# Design review: a nanobody against a YdhG-like protein

The target was a YdhG-like domain-containing protein from Weeksellaceae.

Target sequence: MMKTFEDYFSQFDEELIDKLETIRSEIKKEIPEATECIKYLMPTFVYETKNLIHFAAFTNHIGLYPGPEAVAFLERELSNYKTSKGAIQIPLEDDIHLDLIKKIVQHAKERILKTTKTTNK

Starting nanobody (numbered sequentially, not by an antibody scheme): QLQLVESGGGLVQAGGSLRLSCTASGSTFIMGWFRQGPGKEREFVASIGDNAKTTYYVDSVKGRFTISRDNAKNTLYLQMNSLKSEDTAVYYCAAVVFKDEEFTEHWGKGTRVTVSS

A model of the two together, with the target as the first chain:
């Protein structure tokens, strides 16, 4: 059963696995409290019971799905990528920019914490 | 609401083949097949990305099953070869839609596959 990131990653070639592992490793480094699972048939990090970020490999890009707030907040940093509301496309020929991944997930974490504090007493 | 309609289930002898189809009422992002055998939990079988090229299979079906999709017809397929009795299950079509900045998950009602010895 596809339950782990390793299950998902095993179907790709080594170069793509390395890129996916680079993204995975940076997110784990930045948010060690986040847990890994598969949601919507994609690798997903969960933080405080909320979806932090999804990501998946496609033919010509890796898709990142941190939600619309992070994409809007980082509009300038994302100016060289194809984006939509809540979605970022990283071309497979591009290097993975670790500082960008860091900024994306830190913003998503702060959004989750802000929402959690508002709804919890 | 997206609708998913499976077809192609039936009774087949072990070693035989069967082809499942699932037609979606609209465009989808990722699609996949799940199955639930008698007295078992639903398990993942295979998935395919919206480019119709990025596929994943559970180990137990690798080399025997092939997932494919025709985006022009909004239709997902599962070609099942070398069927075994343990493949007996209700097979469910699943689709993920990315719309209005949100992922949603949709399920068909299932199609029954029975593999006889």
């Amino acid at each position: 059963m596809m339950k782990t990131f390793e299950d998902y990653f095993s179907q790709f070639d080594e170069e793509l696995i390395d890129k996916l592992e680079t993204i995975r490793s940076e997110i784990k480094k930045e948010i060690p409290e986040a847990t890994e699972c598969i949601k919507y048939l994609m690798p997903t990090f969960v933080y405080e019971t909320k979806n932090l970020i999804h990501f998946a490999a496609f033919t010509n890009h890796i898709g990142l799905y941190p939600g619309p707030e992070a994409v809007a907040f980082l509009e300038r940093e994302l100016s060289n990528y194809k984006t939509s509301k809540g979605a970022i496309q990283i071309p497979l020929e591009d290097d993975i920019h670790l500082d960008l991944i860091k900024k994306i997930v830190q913003h998503a974490k702060e959004r989750i914490l802000k929402t959690t504090k508002t709804t919890n007493k | 609401q997206l609708q998913l309609v499976e077809s192609g289930g039936g009774l087949v002898q072990a070693g035989g083949s069967l082809r499942l189809s699932c037609t979606a009422s609209g465009s989808t992002f990722i699609m996949g097949w799940f199955r639930q055998g008698p007295g078992k939990e639903r398990e993942f079988v295979a998935s395919i990305g919206d480019n119709a090229k990025t596929t994943y299979y559970v180990d137990s079906v690798k080399g025997r099953f092939t997932i494919s999709r025709d985006n022009a017809k909004n239709t997902l397929y599962l070609q099942m070869n070398s069927l075994k009795s343990e493949d007996t299950a209700v097979y469910y079509c699943a689709a993920v839609v990315f719309k209005d900045e949100e992922f949603t998950e949709h399920w068909g009602k299932g199609t029954r596959v029975t593999v006889s010895s």

All structures and outcomes described here were computed rather than measured, so they are plausible but unverified predictions.

## Round 1: T55L

The T55L variant was built from the starting sequence, the first working design, and was predicted to bind neither more strongly nor more weakly. Binder Thr55 had no stable contact with the target, and leucine only grazed target Gln11. The added hydrophobic surface apparently found little to cover, and threonine stayed.

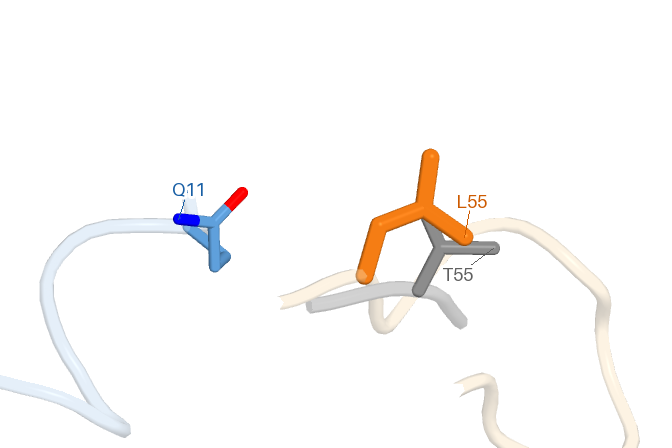
T55L beside target Gln11, with the old side chain in gray, the new one in orange and the target in blue. Throughout, dashed lines are the polar contacts of just the one model drawn; the discussion ignores those that don't recur across predictions.

## Round 2: F98Y/F103I

With F98Y/F103I, predicted binding was poorer. Binder Phe103 had rested against target Tyr40, Met42, His54 and Tyr65, while binder Phe98 skimmed target Lys85, Gly86 and Ala87. The variant could not be placed reliably on the target. Branched isoleucine may have suited that largely aromatic patch less than a flat ring did, but the mutations were not separated. Neither was kept.

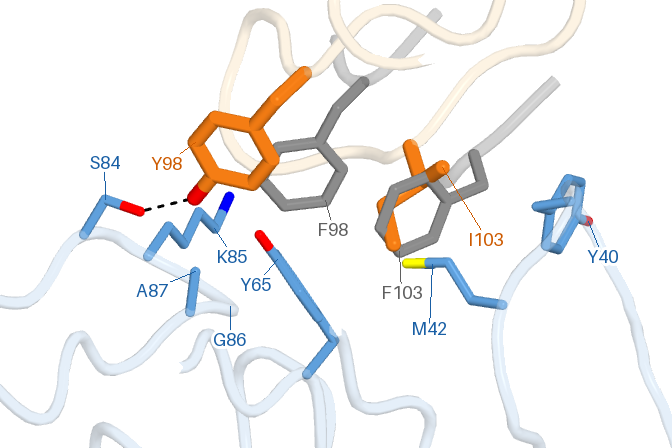
F98Y/F103I with target Tyr40, Met42, Tyr65 and Ser84 through Ala87.

## Round 3: F29R/F103T

The F29R/F103T variant was expected to bind far less tightly than the working design. Binder Phe29 had lain against target Met42 and Phe58, sharing the methionine with binder Phe103. No dependable binding orientation emerged once these rings gave way to a charged chain and a small polar one. Lost hydrophobic contact was a plausible cause, though neither mutation could be blamed alone. Both were dropped.

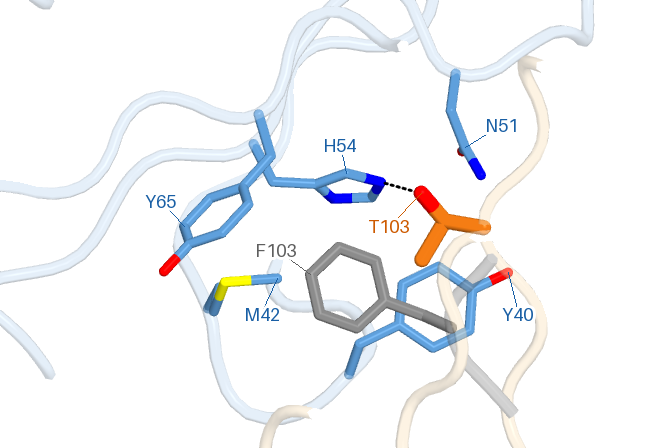
F103T with target Tyr40, Met42, Asn51, His54 and Tyr65.

## Round 4: F103D/T104M

Built from the working design, F103D/T104M was by far the weaker binder in the prediction. Binder Thr104 had only brushed target Tyr40, whereas binder Phe103 had engaged the aromatic patch around it. The variant's position on the target was uncertain. Burying a carboxylate there would probably be costly, although the new methionine may also have contributed. The pair was discarded.

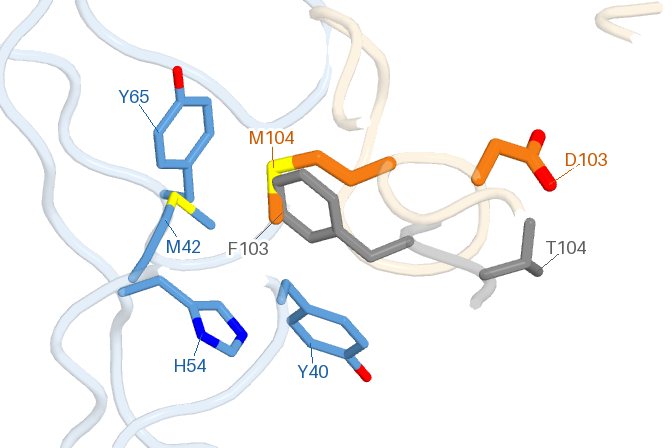
F103D/T104M with target Tyr40, Met42, His54 and Tyr65.

## Round 5: Y56L

When Y56L was made, computed binding was comparable. Binder Tyr56 had leaned on target Tyr8 and Gln11, while leucine met target Met2, Gln11 and Phe12. One set of nonpolar contacts seemed to substitute for another, suggesting that the phenol ring offered no special advantage here. The working design was unchanged.

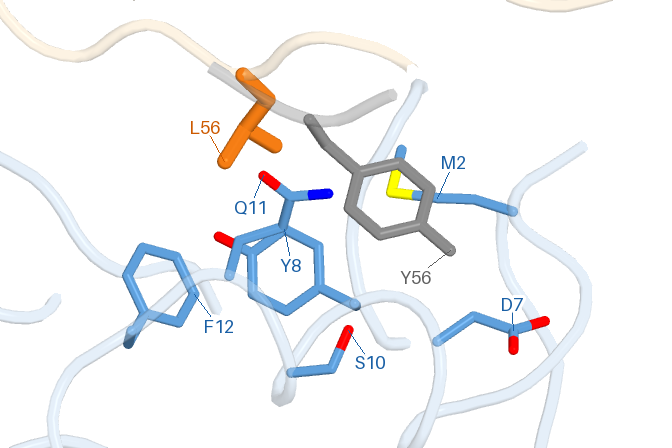
Y56L with target Met2, Tyr8, Gln11, Phe12 and their neighbours.

## Round 6: F29V

The F29V variant was predicted to bind less tightly than the working design. Binder Val29 still reached target Phe58 but lost the contact that phenylalanine had made with target Met42. Valine is also hydrophobic, so the shortfall probably lay in its reach and surface area. Phenylalanine stayed.

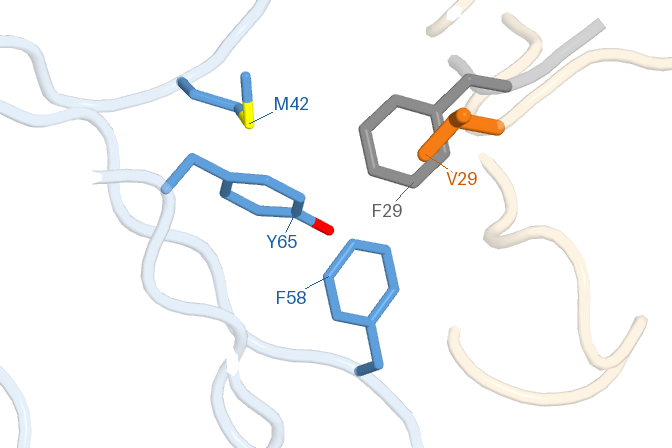
F29V with target Met42, Phe58 and Tyr65.

## Round 7: E101D

The E101D variant was modelled as neither stronger nor weaker than the working design. Binder Glu101 had sat against target Pro68 and Lys85, forming a salt bridge with the lysine. The shorter aspartate kept both neighbours, lost the bridge and settled against target Gly86, hydrogen-bonding to its backbone. Either the exchange was even or neither interaction was worth much. It was not adopted.

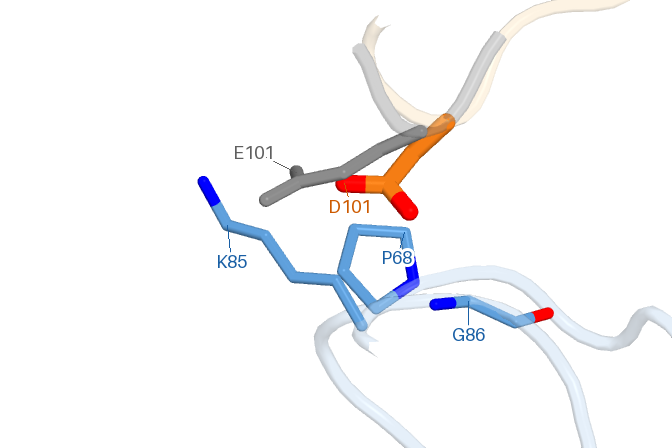
E101D with target Pro68, Lys85 and Gly86.

## Round 8: T54N/Y56F

With T54N/Y56F, binding was expected to be comparable. Binder Thr54 had been in faint contact with target Ala57, Phe58 and Thr59. Asparagine pressed against the latter two and hydrogen-bonded to the target backbone at Ala57 and Thr59, as well as to the Thr59 side chain. However, binder Phe56 kept target Gln11 without Tyr8, and binder Phe29 lost target Met42. Gains and losses may have cancelled, and neither mutation was retained.

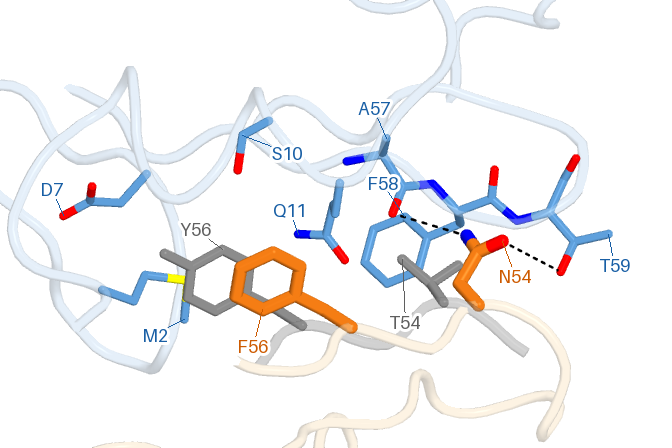
T54N/Y56F with target residues including Gln11, Ala57, Phe58 and Thr59.

## Round 9: E101G

The E101G variant was predicted to bind far more tightly, and it became the working design. Glycine gave up the salt bridge to target Lys85 and only skirted target Pro68, Lys85 and Gly86. Nearby, binder Phe98 gained contact with target Tyr65.

Removing the side chain, or giving the backbone more freedom, may have let the binder loop seat that ring better. Salt bridges near solvent often contribute little because both charges are already well hydrated, which could explain why this one was dispensable.

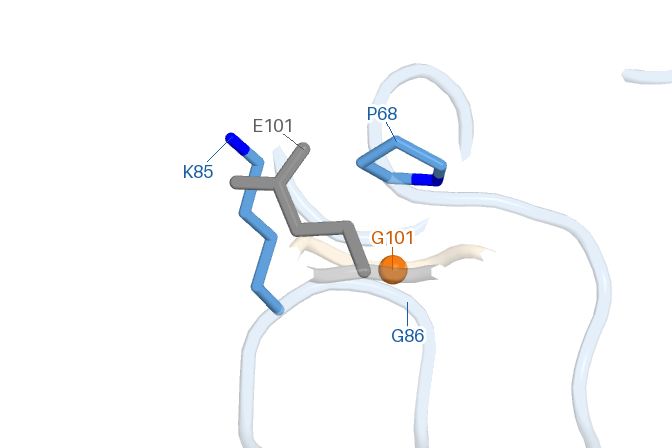
E101G with target Pro68, Lys85 and Gly86.

## Round 10: I30A/S47Y

Built on the design carrying Gly101, I30A/S47Y was neither stronger nor weaker in predicted binding. Binder Ile30 had covered target Leu41 and Met42, whereas alanine scarcely reached Leu41. Binder Tyr47 and Val96 now met that leucine, perhaps compensating, and target Gln11 exchanged binder Tyr56 for Thr54 as a partner. The pair was not carried forward.

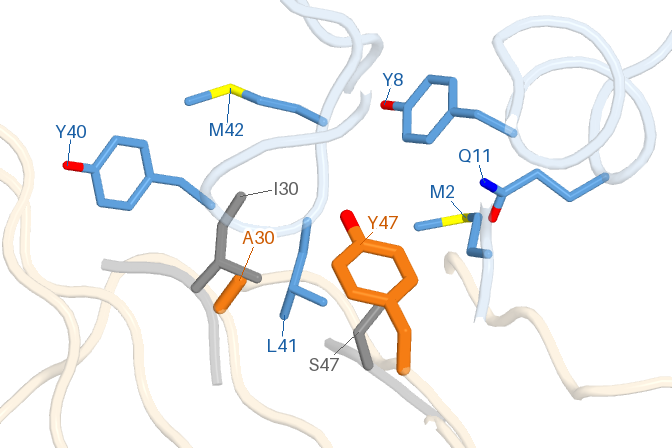
I30A/S47Y with target Met2, Tyr8, Gln11, Tyr40, Leu41 and Met42.

## Round 11: F29V

When F29V was made in the Gly101 background, predicted binding was poorer. Binder Phe29 now spanned target Met42, Phe58 and Tyr65, of which valine retained only Phe58. A new contact between binder Thr54 and target Gln11 did not make up the difference. As in round 6, the site appeared to need a large side chain, and the ring stayed.

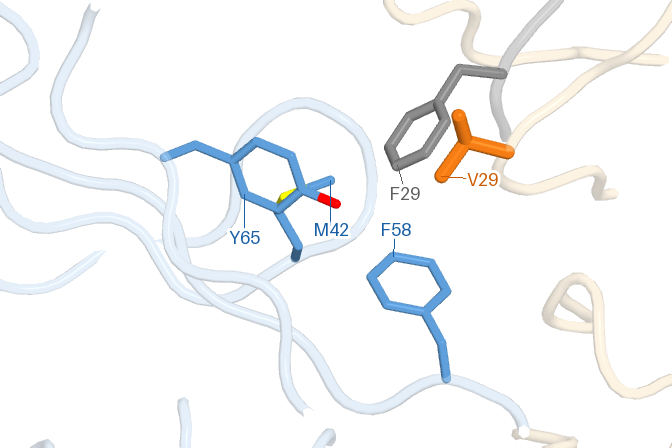
F29V with target Met42, Phe58 and Tyr65.

## Round 12: N51R

The N51R variant was expected to bind about as well as the working design. Binder Asn51 had hydrogen-bonded to target Thr59, while arginine found no lasting partner on the target. That bond apparently contributed little, and the long, flexible replacement may simply have turned toward solvent. Asparagine was left in place.

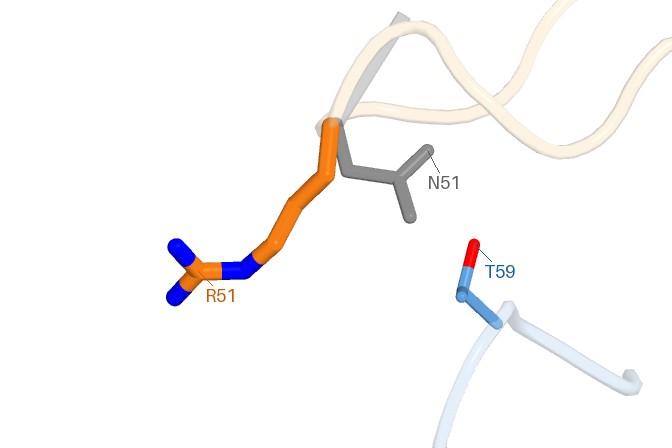
N51R with target Thr59.

## Round 13: F29V/G101Y

Made from the working design, F29V/G101Y was computed to be much the weaker binder. Binder Val29 again held only target Phe58. Binder Tyr101 lay against target Pro68 and Lys85, and binder Tyr56 lost target Gln11. Because F29V alone had cost less in round 11, the tyrosine probably added a penalty despite its new contacts, perhaps by constraining the loop. Both mutations were rejected.

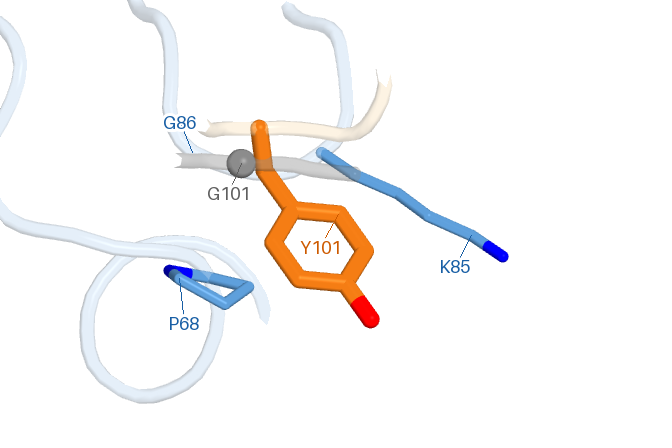
G101Y with target Pro68, Lys85 and Gly86.

## Round 14: M31A

With M31A, modelled binding was comparable. Methionine and alanine alike made only marginal contact with target Leu41, so shortening the side chain seemed to remove little from the interface. Binder Lys53 gained contact with target Thr59 without evident benefit. Methionine was retained.

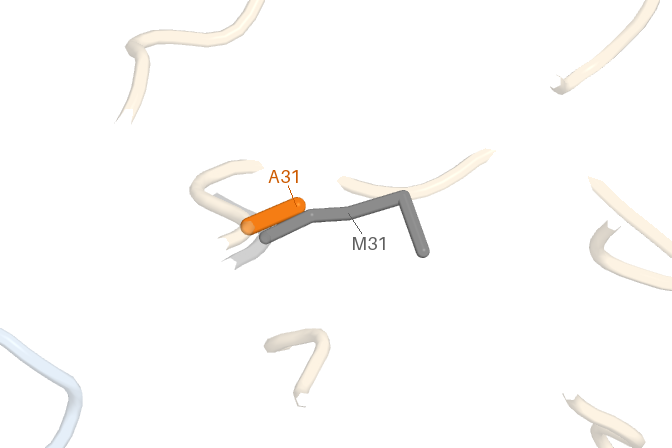
M31A, with no target residue near enough to be drawn.

## Round 15: Y56H/T104I

The Y56H/T104I variant was predicted to bind more tightly, and both mutations entered the working design. Binder Tyr56 had contacted target Tyr8, Gln11 and Phe12, with hydrogen bonds to target Tyr8 and the Ala57 backbone. Histidine gave up those bonds and nestled among target Met2, Tyr8 and Gln11, while binder Val58 reached target Met1. Binder Ile104, like threonine, only grazed target Tyr40.

The smaller ring may have fitted the target's N-terminal region better, although this round alone could not apportion the gain.

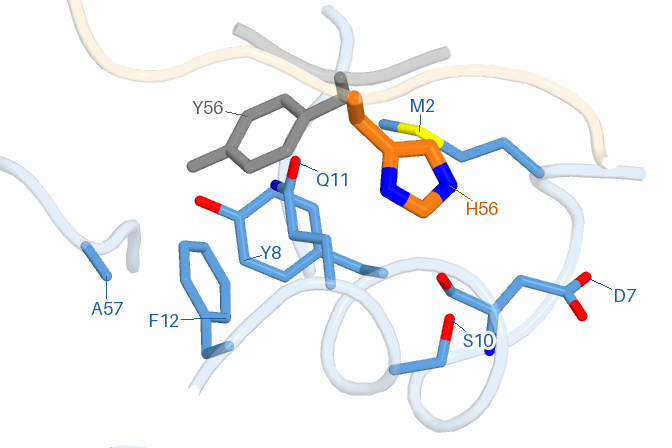
Y56H with target residues including Met2, Tyr8, Gln11, Phe12 and Ala57.

## Round 16: H56Y

The H56Y variant, built from the working design with Ile104 retained, was by far the weaker predicted binder. Tyrosine regained target Phe12 and the bond to the target's Ala57 backbone, but lost target Met2. Binder Thr54 also parted from target Phe12, and binder Val58 from target Met1.

This reversal isolated binder position 56 and pointed to histidine as the source of the preceding gain. Its compact, polar ring may have allowed its neighbours a closer approach. Histidine stayed.

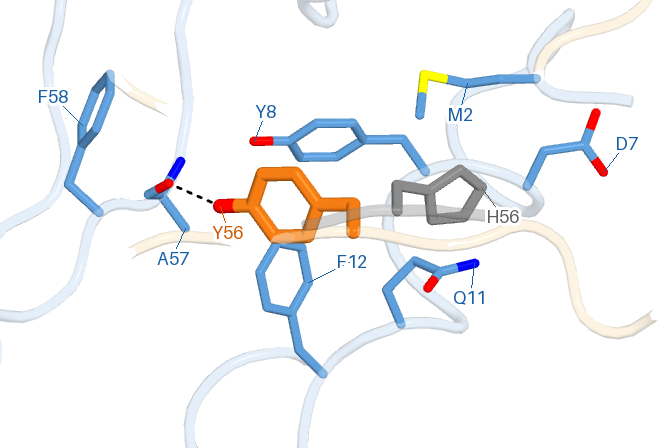
H56Y with target residues including Met2, Tyr8, Gln11, Phe12 and Ala57.

## Round 17: F98Y/G101P

When F98Y/G101P was made, expected binding was far poorer. Binder Tyr98 kept target Tyr65 but lost phenylalanine's contacts with target Gly86 and Ala87. Binder Pro101 met target Pro68 and Lys85, and binder Asp100 gained hydrogen bonds to target Ser84 and the Lys85 backbone. Farther away, binder His56 lost target Met2.

Rigid proline may have reshaped the loop, or the added hydroxyl may have displaced the ring. The two effects could not be distinguished, and the pair was dropped.

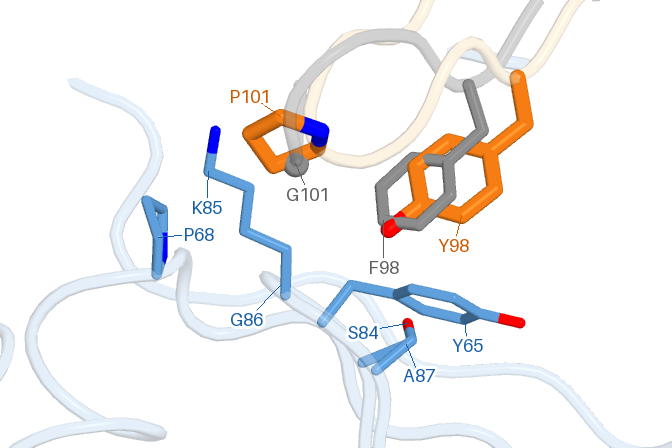
F98Y/G101P with target Tyr65, Pro68 and Ser84 through Ala87.

## Round 18: V96Y

The V96Y variant was predicted to bind far less tightly than the working design. Binder Val96 had rested on target Tyr40, and tyrosine reached target Leu41 as well. Binder Phe98 gained target Lys85, but binder Ser47 lost target Leu41 and binder Val58 lost target Met1. The bulky ring may have wedged the surfaces apart, though the contacts alone did not explain so large a loss. Valine stayed.

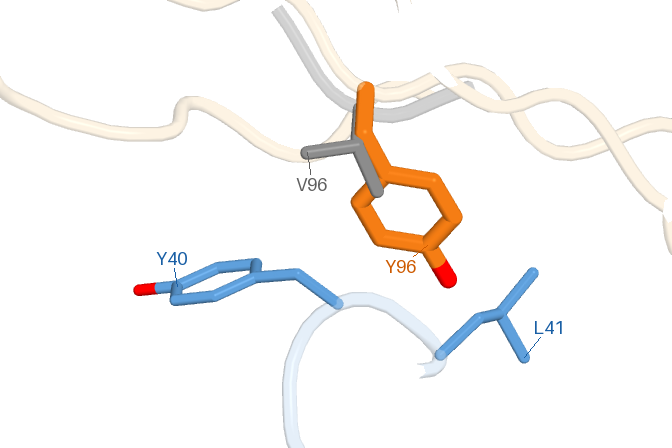
V96Y with target Tyr40 and Leu41.

## Round 19: N51D

The N51D variant was built from the working design and was the stronger binder in the prediction. Aspartate preserved asparagine's hydrogen bond to target Thr59, added a bond to that residue's backbone and lay against target Phe58. Binder Thr54 also bonded to the target's Thr59 backbone, while binder Val58 lost target Met1. A short carboxylate accepts hydrogen bonds through both oxygens, which probably suited the neighbouring hydroxyl and backbone amide. The mutation was kept.

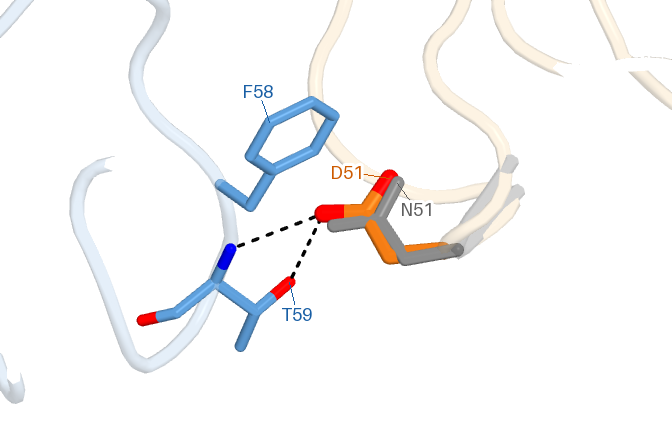
N51D with target Phe58 and Thr59.

## The final design and what the target wants

The best design in the series carried N51D/Y56H/E101G/T104I. It was predicted to bind far better than the starting nanobody, with a confidently modelled interface.

Final sequence: QLQLVESGGGLVQAGGSLRLSCTASGSTFIMGWFRQGPGKEREFVASIGDDAKTTHYVDSVKGRFTISRDNAKNTLYLQMNSLKSEDTAVYYCAAVVFKDGEFIEHWGKGTRVTVSS

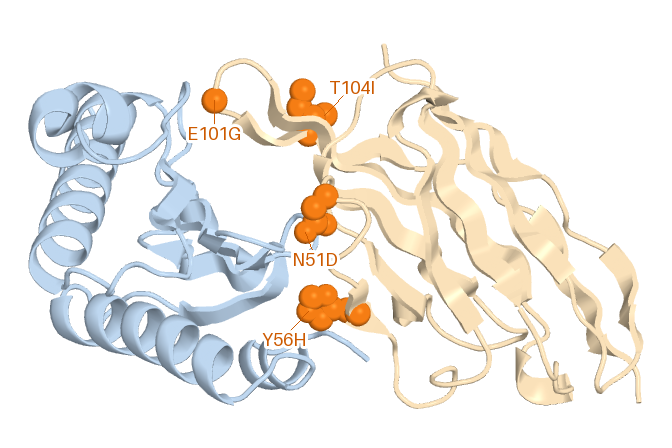
The whole final complex, with the target in pale blue, the binder in pale orange and the side chains that differ from the start as orange spheres.

The predictions favored a hydrophobic core around the target loop from Tyr40 to Met42 and the nearby strands. Binder Phe29 bridged target Met42, Phe58 and Tyr65, and valine fell short there in both backgrounds. Binder Phe103 lay against target Tyr40, Met42, His54 and Tyr65, and binder Phe98 against target Tyr65, Gly86 and Ala87. Every variant replacing either of these last two rings fared worse, though always alongside another mutation. Binder Ile30, Phe34, Phe44 and Ser47 surrounded target Leu41, while binder Val96 and Glu105 met target Tyr40.

Around this core, the predictions favored compact residues. They preferred glycine at binder position 101, near target Pro68 and Lys85, and histidine at binder position 56, where it finally contacted target Met2, Tyr8, Gln11 and Phe12 and hydrogen-bonded to the Tyr8 backbone. At binder position 51 they preferred aspartate, facing target Thr59. Binder positions 31 and 55 tolerated the mutations tried, and Ile104 had no demonstrated benefit of its own.

The predictions argued against shrinking or charging the core phenylalanines, enlarging binder Val96 to tyrosine, returning binder His56 to tyrosine, or giving binder position 101 a side chain. An extra salt bridge or hydrogen bond was a poor guide by itself, and the favored designs kept the hydrophobic core seated while refining the fit around it.